Mutational analysis of a nanobody against a CENP-V/GFA domain-containing protein

The target was a CENP-V/GFA domain-containing protein from Gammaproteobacteria, possibly one domain of it, with the sequence: MRYIGSCHCQKIKFACEFELKQPTICNCSYCTKRHTILHIVDEIKIYEGKKDLTSYTFNKMKGVHHFCKHCGIFIYSIPPEPIYPYAISLCTLDKCDWEHLPLFHFEGRSL

The starting binder was a 113-residue nanobody (VHH): QVQLVESGGGLVQPGRSLRLSCAASGYSGSFVLMAWYRQAPGKQRELVASILSSGRAMYADSVKGRFTISRDNGKNTVYLQMNSLKPEDTAVYYCNVLITKYWGQGTQVTVSS

Predicted structure:
Amino acid sequence: MRYIGSCHCQKIKFACEFELKQPTICNCSYCTKRHTILHIVDEIKIYEGKKDLTSYTFNKMKGVHHFCKHCGIFIYSIPPEPIYPYAISLCTLDKCDWEHLPLFHFEGRSL
Amino acid sequence: QVQLVESGGGLVQPGRSLRLSCAASGYSGSFVLMAWYRQAPGKQRELVASILSSGRAMYADSVKGRFTISRDNGKNTVYLQMNSLKPEDTAVYYCNVLITKYWGQGTQVTVSS
């Protein structure tokens, strides 16, 4: 299914195509502060506002977290190892009914 | 609680093939990500291959073209076809479904003359 998403200020607009199966919440030190619902996706297409993305990395993990530099909304991340291509925020998607699915609790603090 | 059971390891000569299987249980849904790792003696556990429920696979450079990961979504089972095995592939192989906390016993693969 194809989803459209945006940040709060609407400067960043993107699309992704995936089957909604496993909404995930992570308890690592970064995720407990940004608080979002994640999903692994094969691809993400930013069609507006690529220049409005900025990134954050921490520790030697070298994972890259992309968010809007204006409103601070997280959009997607790339993991440090090539185990999957992207994770997105389901909270930024239009018409995404993840709330009716069970949450998978990922123990990110054990990393 | 998720449980992981690896199987299919053994002792083989260089150039031969093995097929590993891993069954994941204790979760009623479908895992988006399933992966194989390996750990050689004295080394850290390393990613070998991963596969999404979409069928998209990703491989470590050291195994590209020799190993093929596949899955059966209906059974939460992941497979690793290992061709053209080398002594450097000797390790305990583990599967995992979301990376970190729960590991099975693994299955030993030994490639030796």

The site on the target comprised strand residues H39, I40 and F104 to F106, with loop residues including K21, Q22, D42, P82 to P85, P102 and L111. Numbering runs sequentially along each chain rather than by an antibody scheme. All structures and mutational effects were computed, not measured. Each design carried two binder mutations and was compared with the baseline, the best design up to that point.

1. Y27L replaced a CDR1 tyrosine resting on target F104, and S50W a CDR2 serine that touched target I83 and hydrogen-bonded to its backbone. Predicted affinity fell sharply. The complex could not be placed reliably. Tryptophan may be too large for position 50 and lacks serine's hydroxyl, although losing the aromatic ring at 27 could also have mattered.

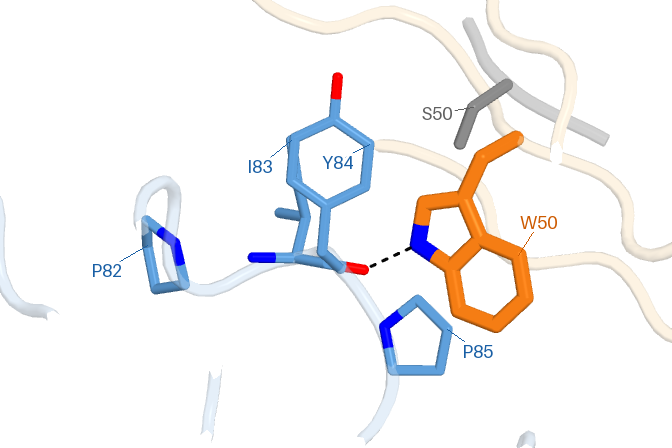
S50W near target P82 to P85, with the old side chain in gray, the new one in orange and target residues in blue. Throughout, dashed lines are the polar contacts of just the one model drawn; the text goes by what most predictions agree on, which may be fewer bonds.

2. Y27W enlarged the ring against target F104, while S54N altered a CDR2 hydrogen bond donor to target D42. The ranking was essentially unchanged, and the baseline was kept. W27 spread over target Q22 and P102 to F104, but N54 only grazed D42. Binder R56 exchanged its hydrogen bond to the D42 backbone for a salt bridge, so gains and losses may have cancelled.

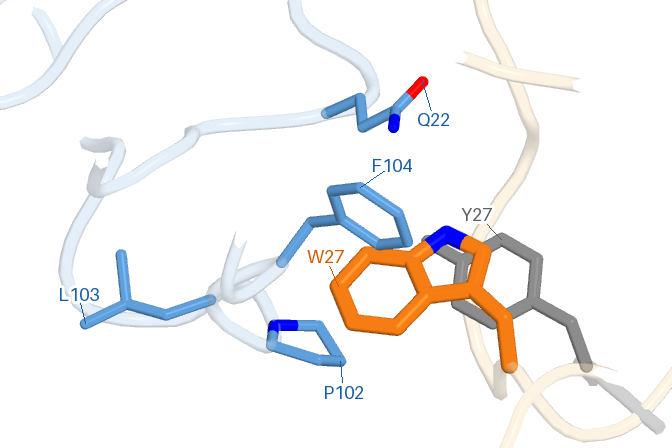
Y27W with target Q22, P102, L103 and F104.

3. L33F and L52H changed two leucines, one in CDR1 against target I40 and I83, the other in CDR2 against target I40, D42 and P85. The design ranked far lower, with no dependable binding geometry. Both leucines covered the same hydrophobic patch, where flat, rigid rings may fit poorly.

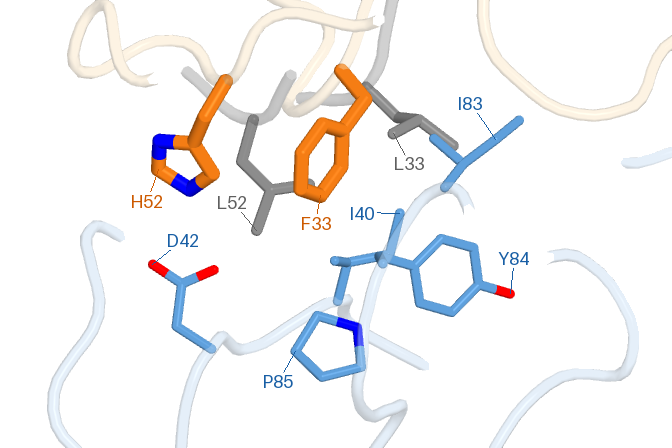
L33F and L52H with target I40, D42 and I83 to P85.

4. S54R and R56Y altered the two CDR2 residues hydrogen-bonded to target D42; R56 also lay against target P85. A large fall in predicted affinity followed, and the binder's position became uncertain. An arginine remained near the acidic residue, suggesting that the placement of donors mattered more than positive charge alone.

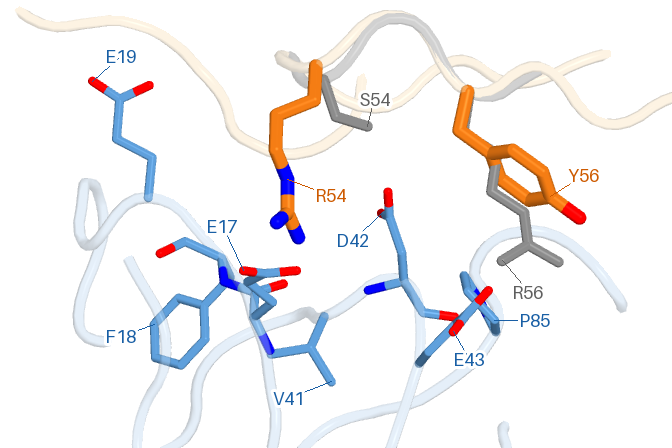
S54R and R56Y, overlaid on the earlier design's pose, with target E17 to E19, V41 to E43 and P85.

5. L33I modified the leucine on target I40 and I83, and I99V shortened a CDR3 residue that also met I83. Predicted affinity held level, leaving the baseline in place. I33 retained both contacts and added target Y84, while V99 touched target F104 instead of I83. These positions appeared to tolerate modest aliphatic exchanges.

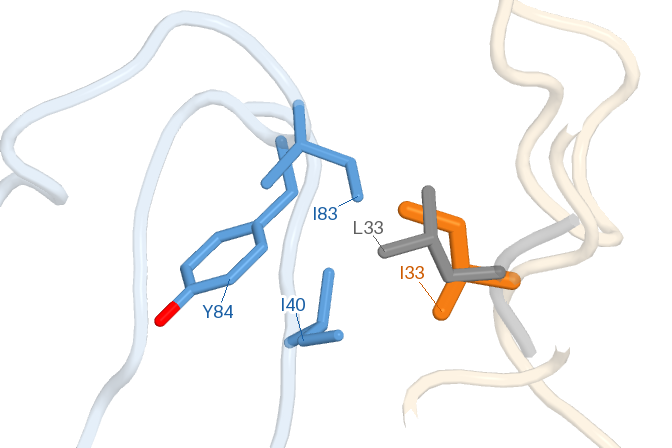
L33I with target I40, I83 and Y84.

6. A35V in CDR1 and I99M in CDR3 changed two residues bordering target I83. The design ranked alongside the baseline and was not adopted. Although larger than alanine, V35 made no persistent target contact, whereas the flexible M99 reached both I83 and target F106. Either both mutations were neutral or one offset the other.

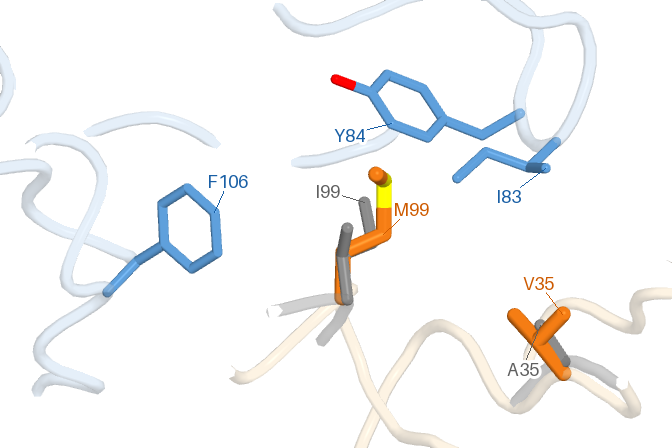
A35V and I99M with target I83, Y84 and F106.

7. F31M replaced a CDR1 ring that grazed target Q22 and F104, and L98R a CDR3 leucine set against target F104 and F106. Predicted affinity fell, and no reliable arrangement emerged. Burying a charge where leucine had met two phenylalanines was a plausible cost, though F31 may also have supported its own loop.

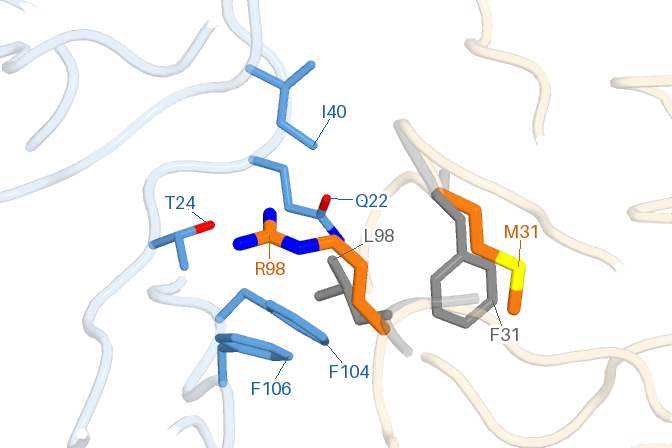
F31M and L98R with target Q22, T24, I40, F104 and F106.

8. L33E put an acid in place of the leucine on target I40 and I83, and M58V shortened a CDR2 residue touching target P82 and Y84. This design ranked lower. E33 hydrogen-bonded to Y84 but left I40, and V58 met I83 instead of its former partners. Binder S50 lost its hydrogen bond to I83, and binder L52 its contact with I40. One new polar bond probably could not repay the disturbance of this hydrophobic patch.

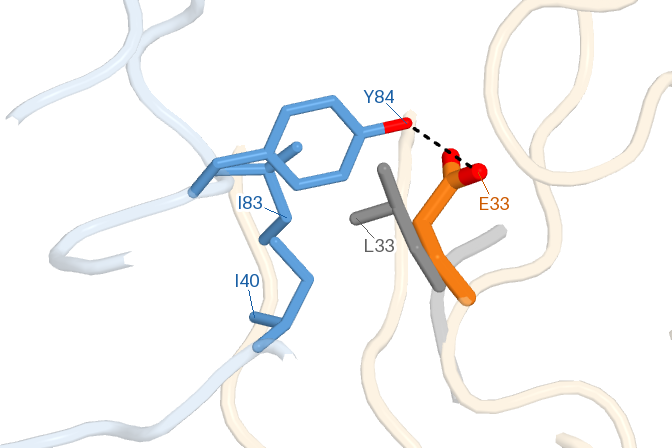
L33E with target I40, I83 and Y84.

9. M58Y replaced the methionine on target P82 and Y84, and I99M the isoleucine on target I83. Predicted affinity rose, and the design became the baseline. M99 again spanned I83 and target F106, while Y58 only brushed P82 and I83. The unchanged ranking of design 6 hinted that tyrosine contributed, but A35V confounded that comparison, and the sparse contacts of Y58 offered little explanation.

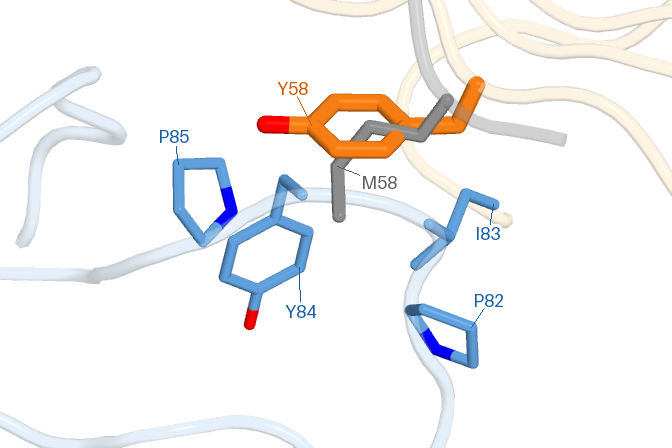
M58Y with target P82 to P85.

10. S50L removed the hydroxyl bonded to the backbone of target I83, and L52N made polar a residue lying on target I40 and P85. The ranking dropped steeply, and the complex was poorly defined. As with tryptophan in design 1, position 50 had gained bulk and lost its hydroxyl. Asparagine at 52 probably also covered the nonpolar surface less well.

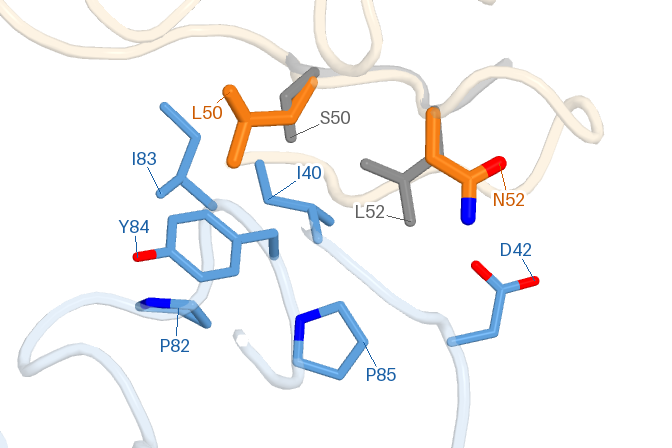
S50L and L52N, overlaid on the earlier design's pose, with target I40, D42 and P82 to P85.

11. V32I extended a CDR1 valine that touched target Q22 and I40 and hydrogen-bonded to Q22 through the backbone. S53G removed a CDR2 side chain resting on target K21. Predicted affinity fell heavily. I32 preserved its contacts and added target H39, but G53 lost K21, and binder L52 and R56 both parted from target P85. Glycine may have loosened CDR2, or the larger isoleucine may have shifted the binder.

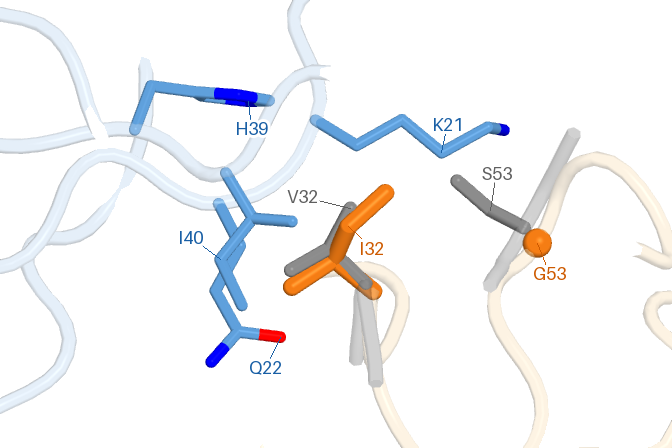
V32I and S53G with target K21, Q22, H39 and I40.

12. S28A in CDR1 and T100F in CDR3 replaced small polar residues that made only glancing contact with target P102 and F106, respectively. The design ranked higher and was carried forward as the baseline. A28 settled against P102, and F100 against target L111. Both supplied nonpolar surface to nonpolar partners, a likely benefit that could not be divided between them.

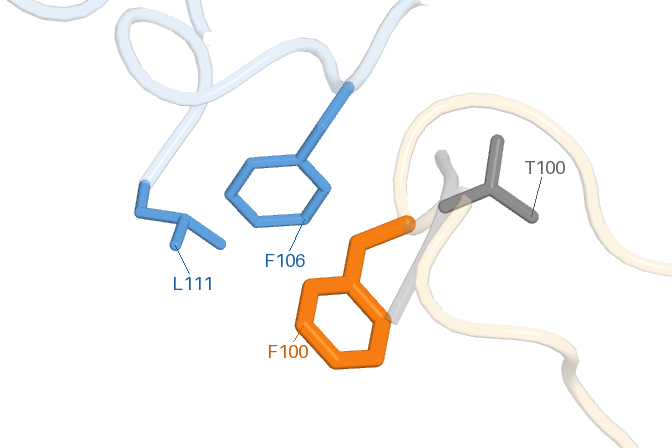
T100F with target F106 and L111.

13. A28S restored serine beside target P102, and S30N enlarged a CDR1 serine lying against target K21. Predicted affinity fell. S28 made only marginal contact with P102, and N30 merely skimmed K21 and target Q22, although binder F100 gained target F106. The result was consistent with a preference for alanine at 28, but S30N could equally have been responsible.

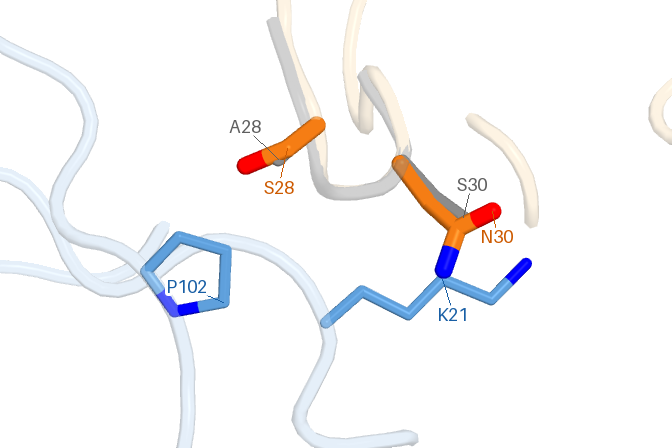
A28S and S30N with target K21 and P102.

14. V32G removed the side chain on target Q22 and I40, and L33Y replaced the leucine on target I40, I83 and Y84. The design ranked far below the baseline and could not be positioned with confidence. Glycine probably left I40 less covered, while a ring at 33 may have crowded the patch, as suspected in design 3.

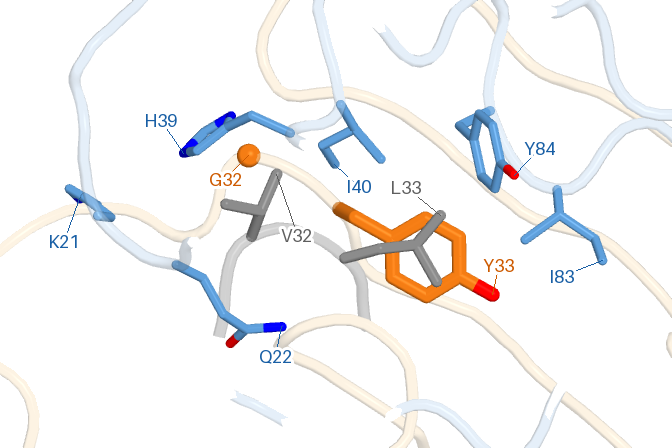
V32G and L33Y with target K21, Q22, H39, I40, I83 and Y84.

15. R56L replaced the arginine that touched target P85 and hydrogen-bonded to the backbone of target D42, and Y58S removed the ring on target P82. There was a steep fall in predicted affinity, with no trustworthy model of the complex. Leucine has no side-chain donor and serine offers little surface, so CDR2 may have lost two supports at once.

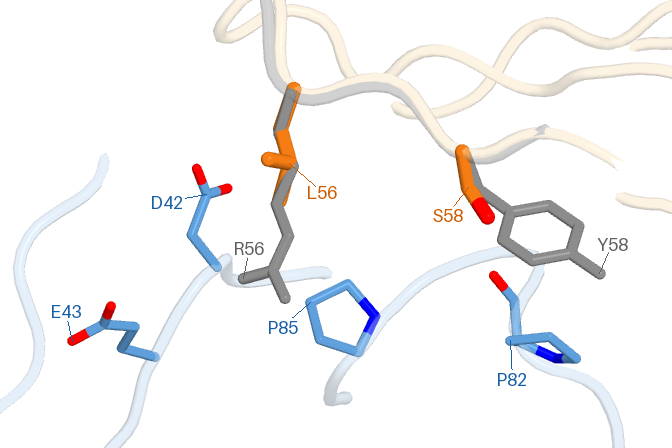
R56L and Y58S, overlaid on the earlier design's pose, with target D42, E43, P82 and P85.

16. L98W enlarged a leucine then lying against target Y84 and F106, and F100V shrank the residue on target L111. The design ranked much lower. W98 left F106 for target T24 and L38 to I40, keeping Y84 and forming a backbone hydrogen bond to target Q22. V100 lost L111, and binder R56 moved from target D42 and P85 to a salt bridge with target E43. The many new contacts probably reflected a displaced binder rather than a better fit.

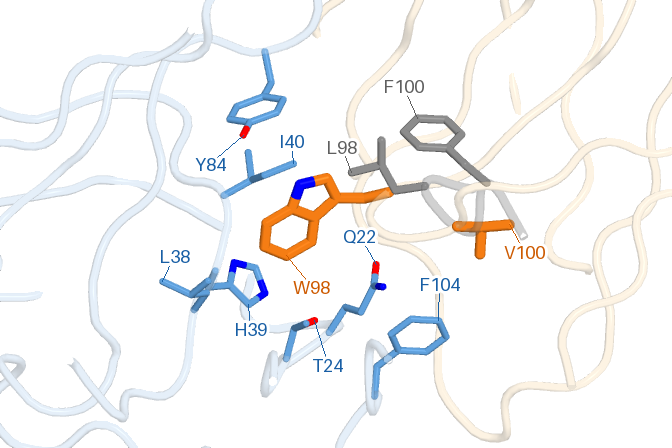
L98W and F100V with target Q22, T24, L38 to I40, Y84 and F104.

17. A28V enlarged the alanine on target P102, and Y58N replaced the tyrosine on target P82. Predicted affinity fell. Both contacts persisted, and N58 added a hydrogen bond to the P82 backbone. However, binder Y27 lost its contact with target Q22 and its hydrogen bond to the P102 backbone. Valine may have nudged this neighbor aside, or asparagine may have been a poor substitute for a ring against proline.

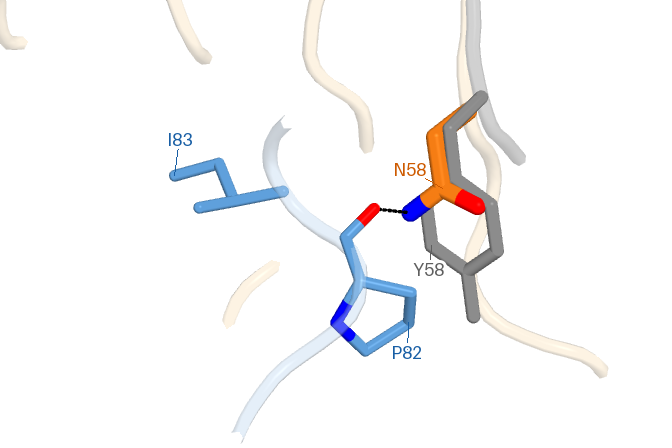
Y58N with target P82 and I83.

18. S53W enlarged the serine on target K21, and A57P changed a CDR2 residue with no persistent target contact. The design ranked higher and became the baseline. W53 lay against target E19 as well as K21, binder L52 regained target D42, and P57 remained out of contact. The indole may have covered the aliphatic parts of the two charged side chains, while proline may have stiffened CDR2; their effects were not separated.

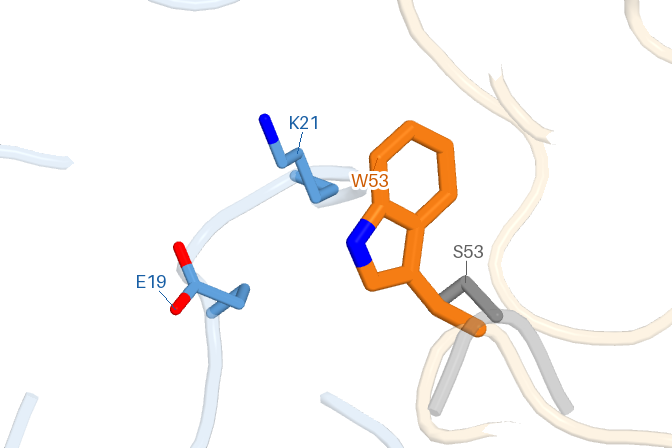
S53W with target E19 and K21.

Design 18 was the best overall, ranking far above the starting nanobody with a confidently predicted interface. It carried S28A, S53W, A57P, M58Y, I99M and T100F, giving the sequence: QVQLVESGGGLVQPGRSLRLSCAASGYAGSFVLMAWYRQAPGKQRELVASILWSGRPYYADSVKGRFTISRDNGKNTVYLQMNSLKPEDTAVYYCNVLMFKYWGQGTQVTVSS

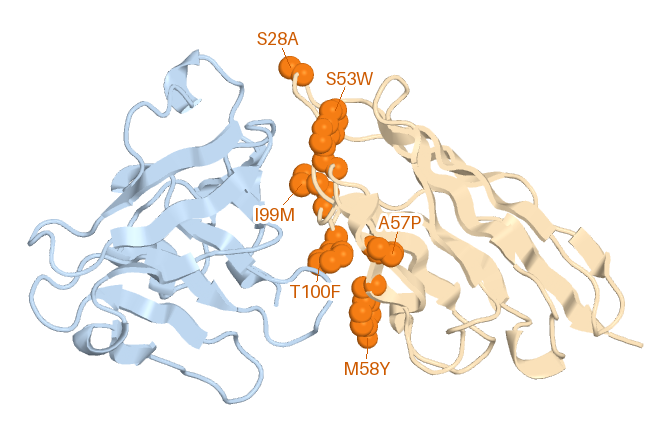
The final complex, with the target in pale blue, the binder in pale orange and side chains that differ from the start as orange spheres.

Taken together, the predictions favored a conserved center with added nonpolar surface at its edges, although paired mutations left each individual preference an inference. At the center, target I40, I83, Y84 and P85 were best matched by aliphatic binder residues: V32, leucine or isoleucine at 33, and L52, with framework L47 also on I83. Binder S50 supplied a small donor to the target I83 backbone, and binder S54 and R56 engaged target D42.

Along target P102 to F106, the predictions favored an aromatic residue at binder position 27, alanine at 28, and leucine at 98, with some aliphatic latitude at 99. At the edges, they favored binder F100 on target L111, Y58 on target P82, and W53 on target E19 and K21, the last accompanied by P57.

The predictions disfavored designs with bulk at binder position 50, rings or an acid at 33, polar residues at 52, glycine at 32 or 53, arginine or tryptophan at 98, or the loss of R56. Extra contacts and hydrogen bonds did not raise predicted affinity when they came at the expense of the established ones.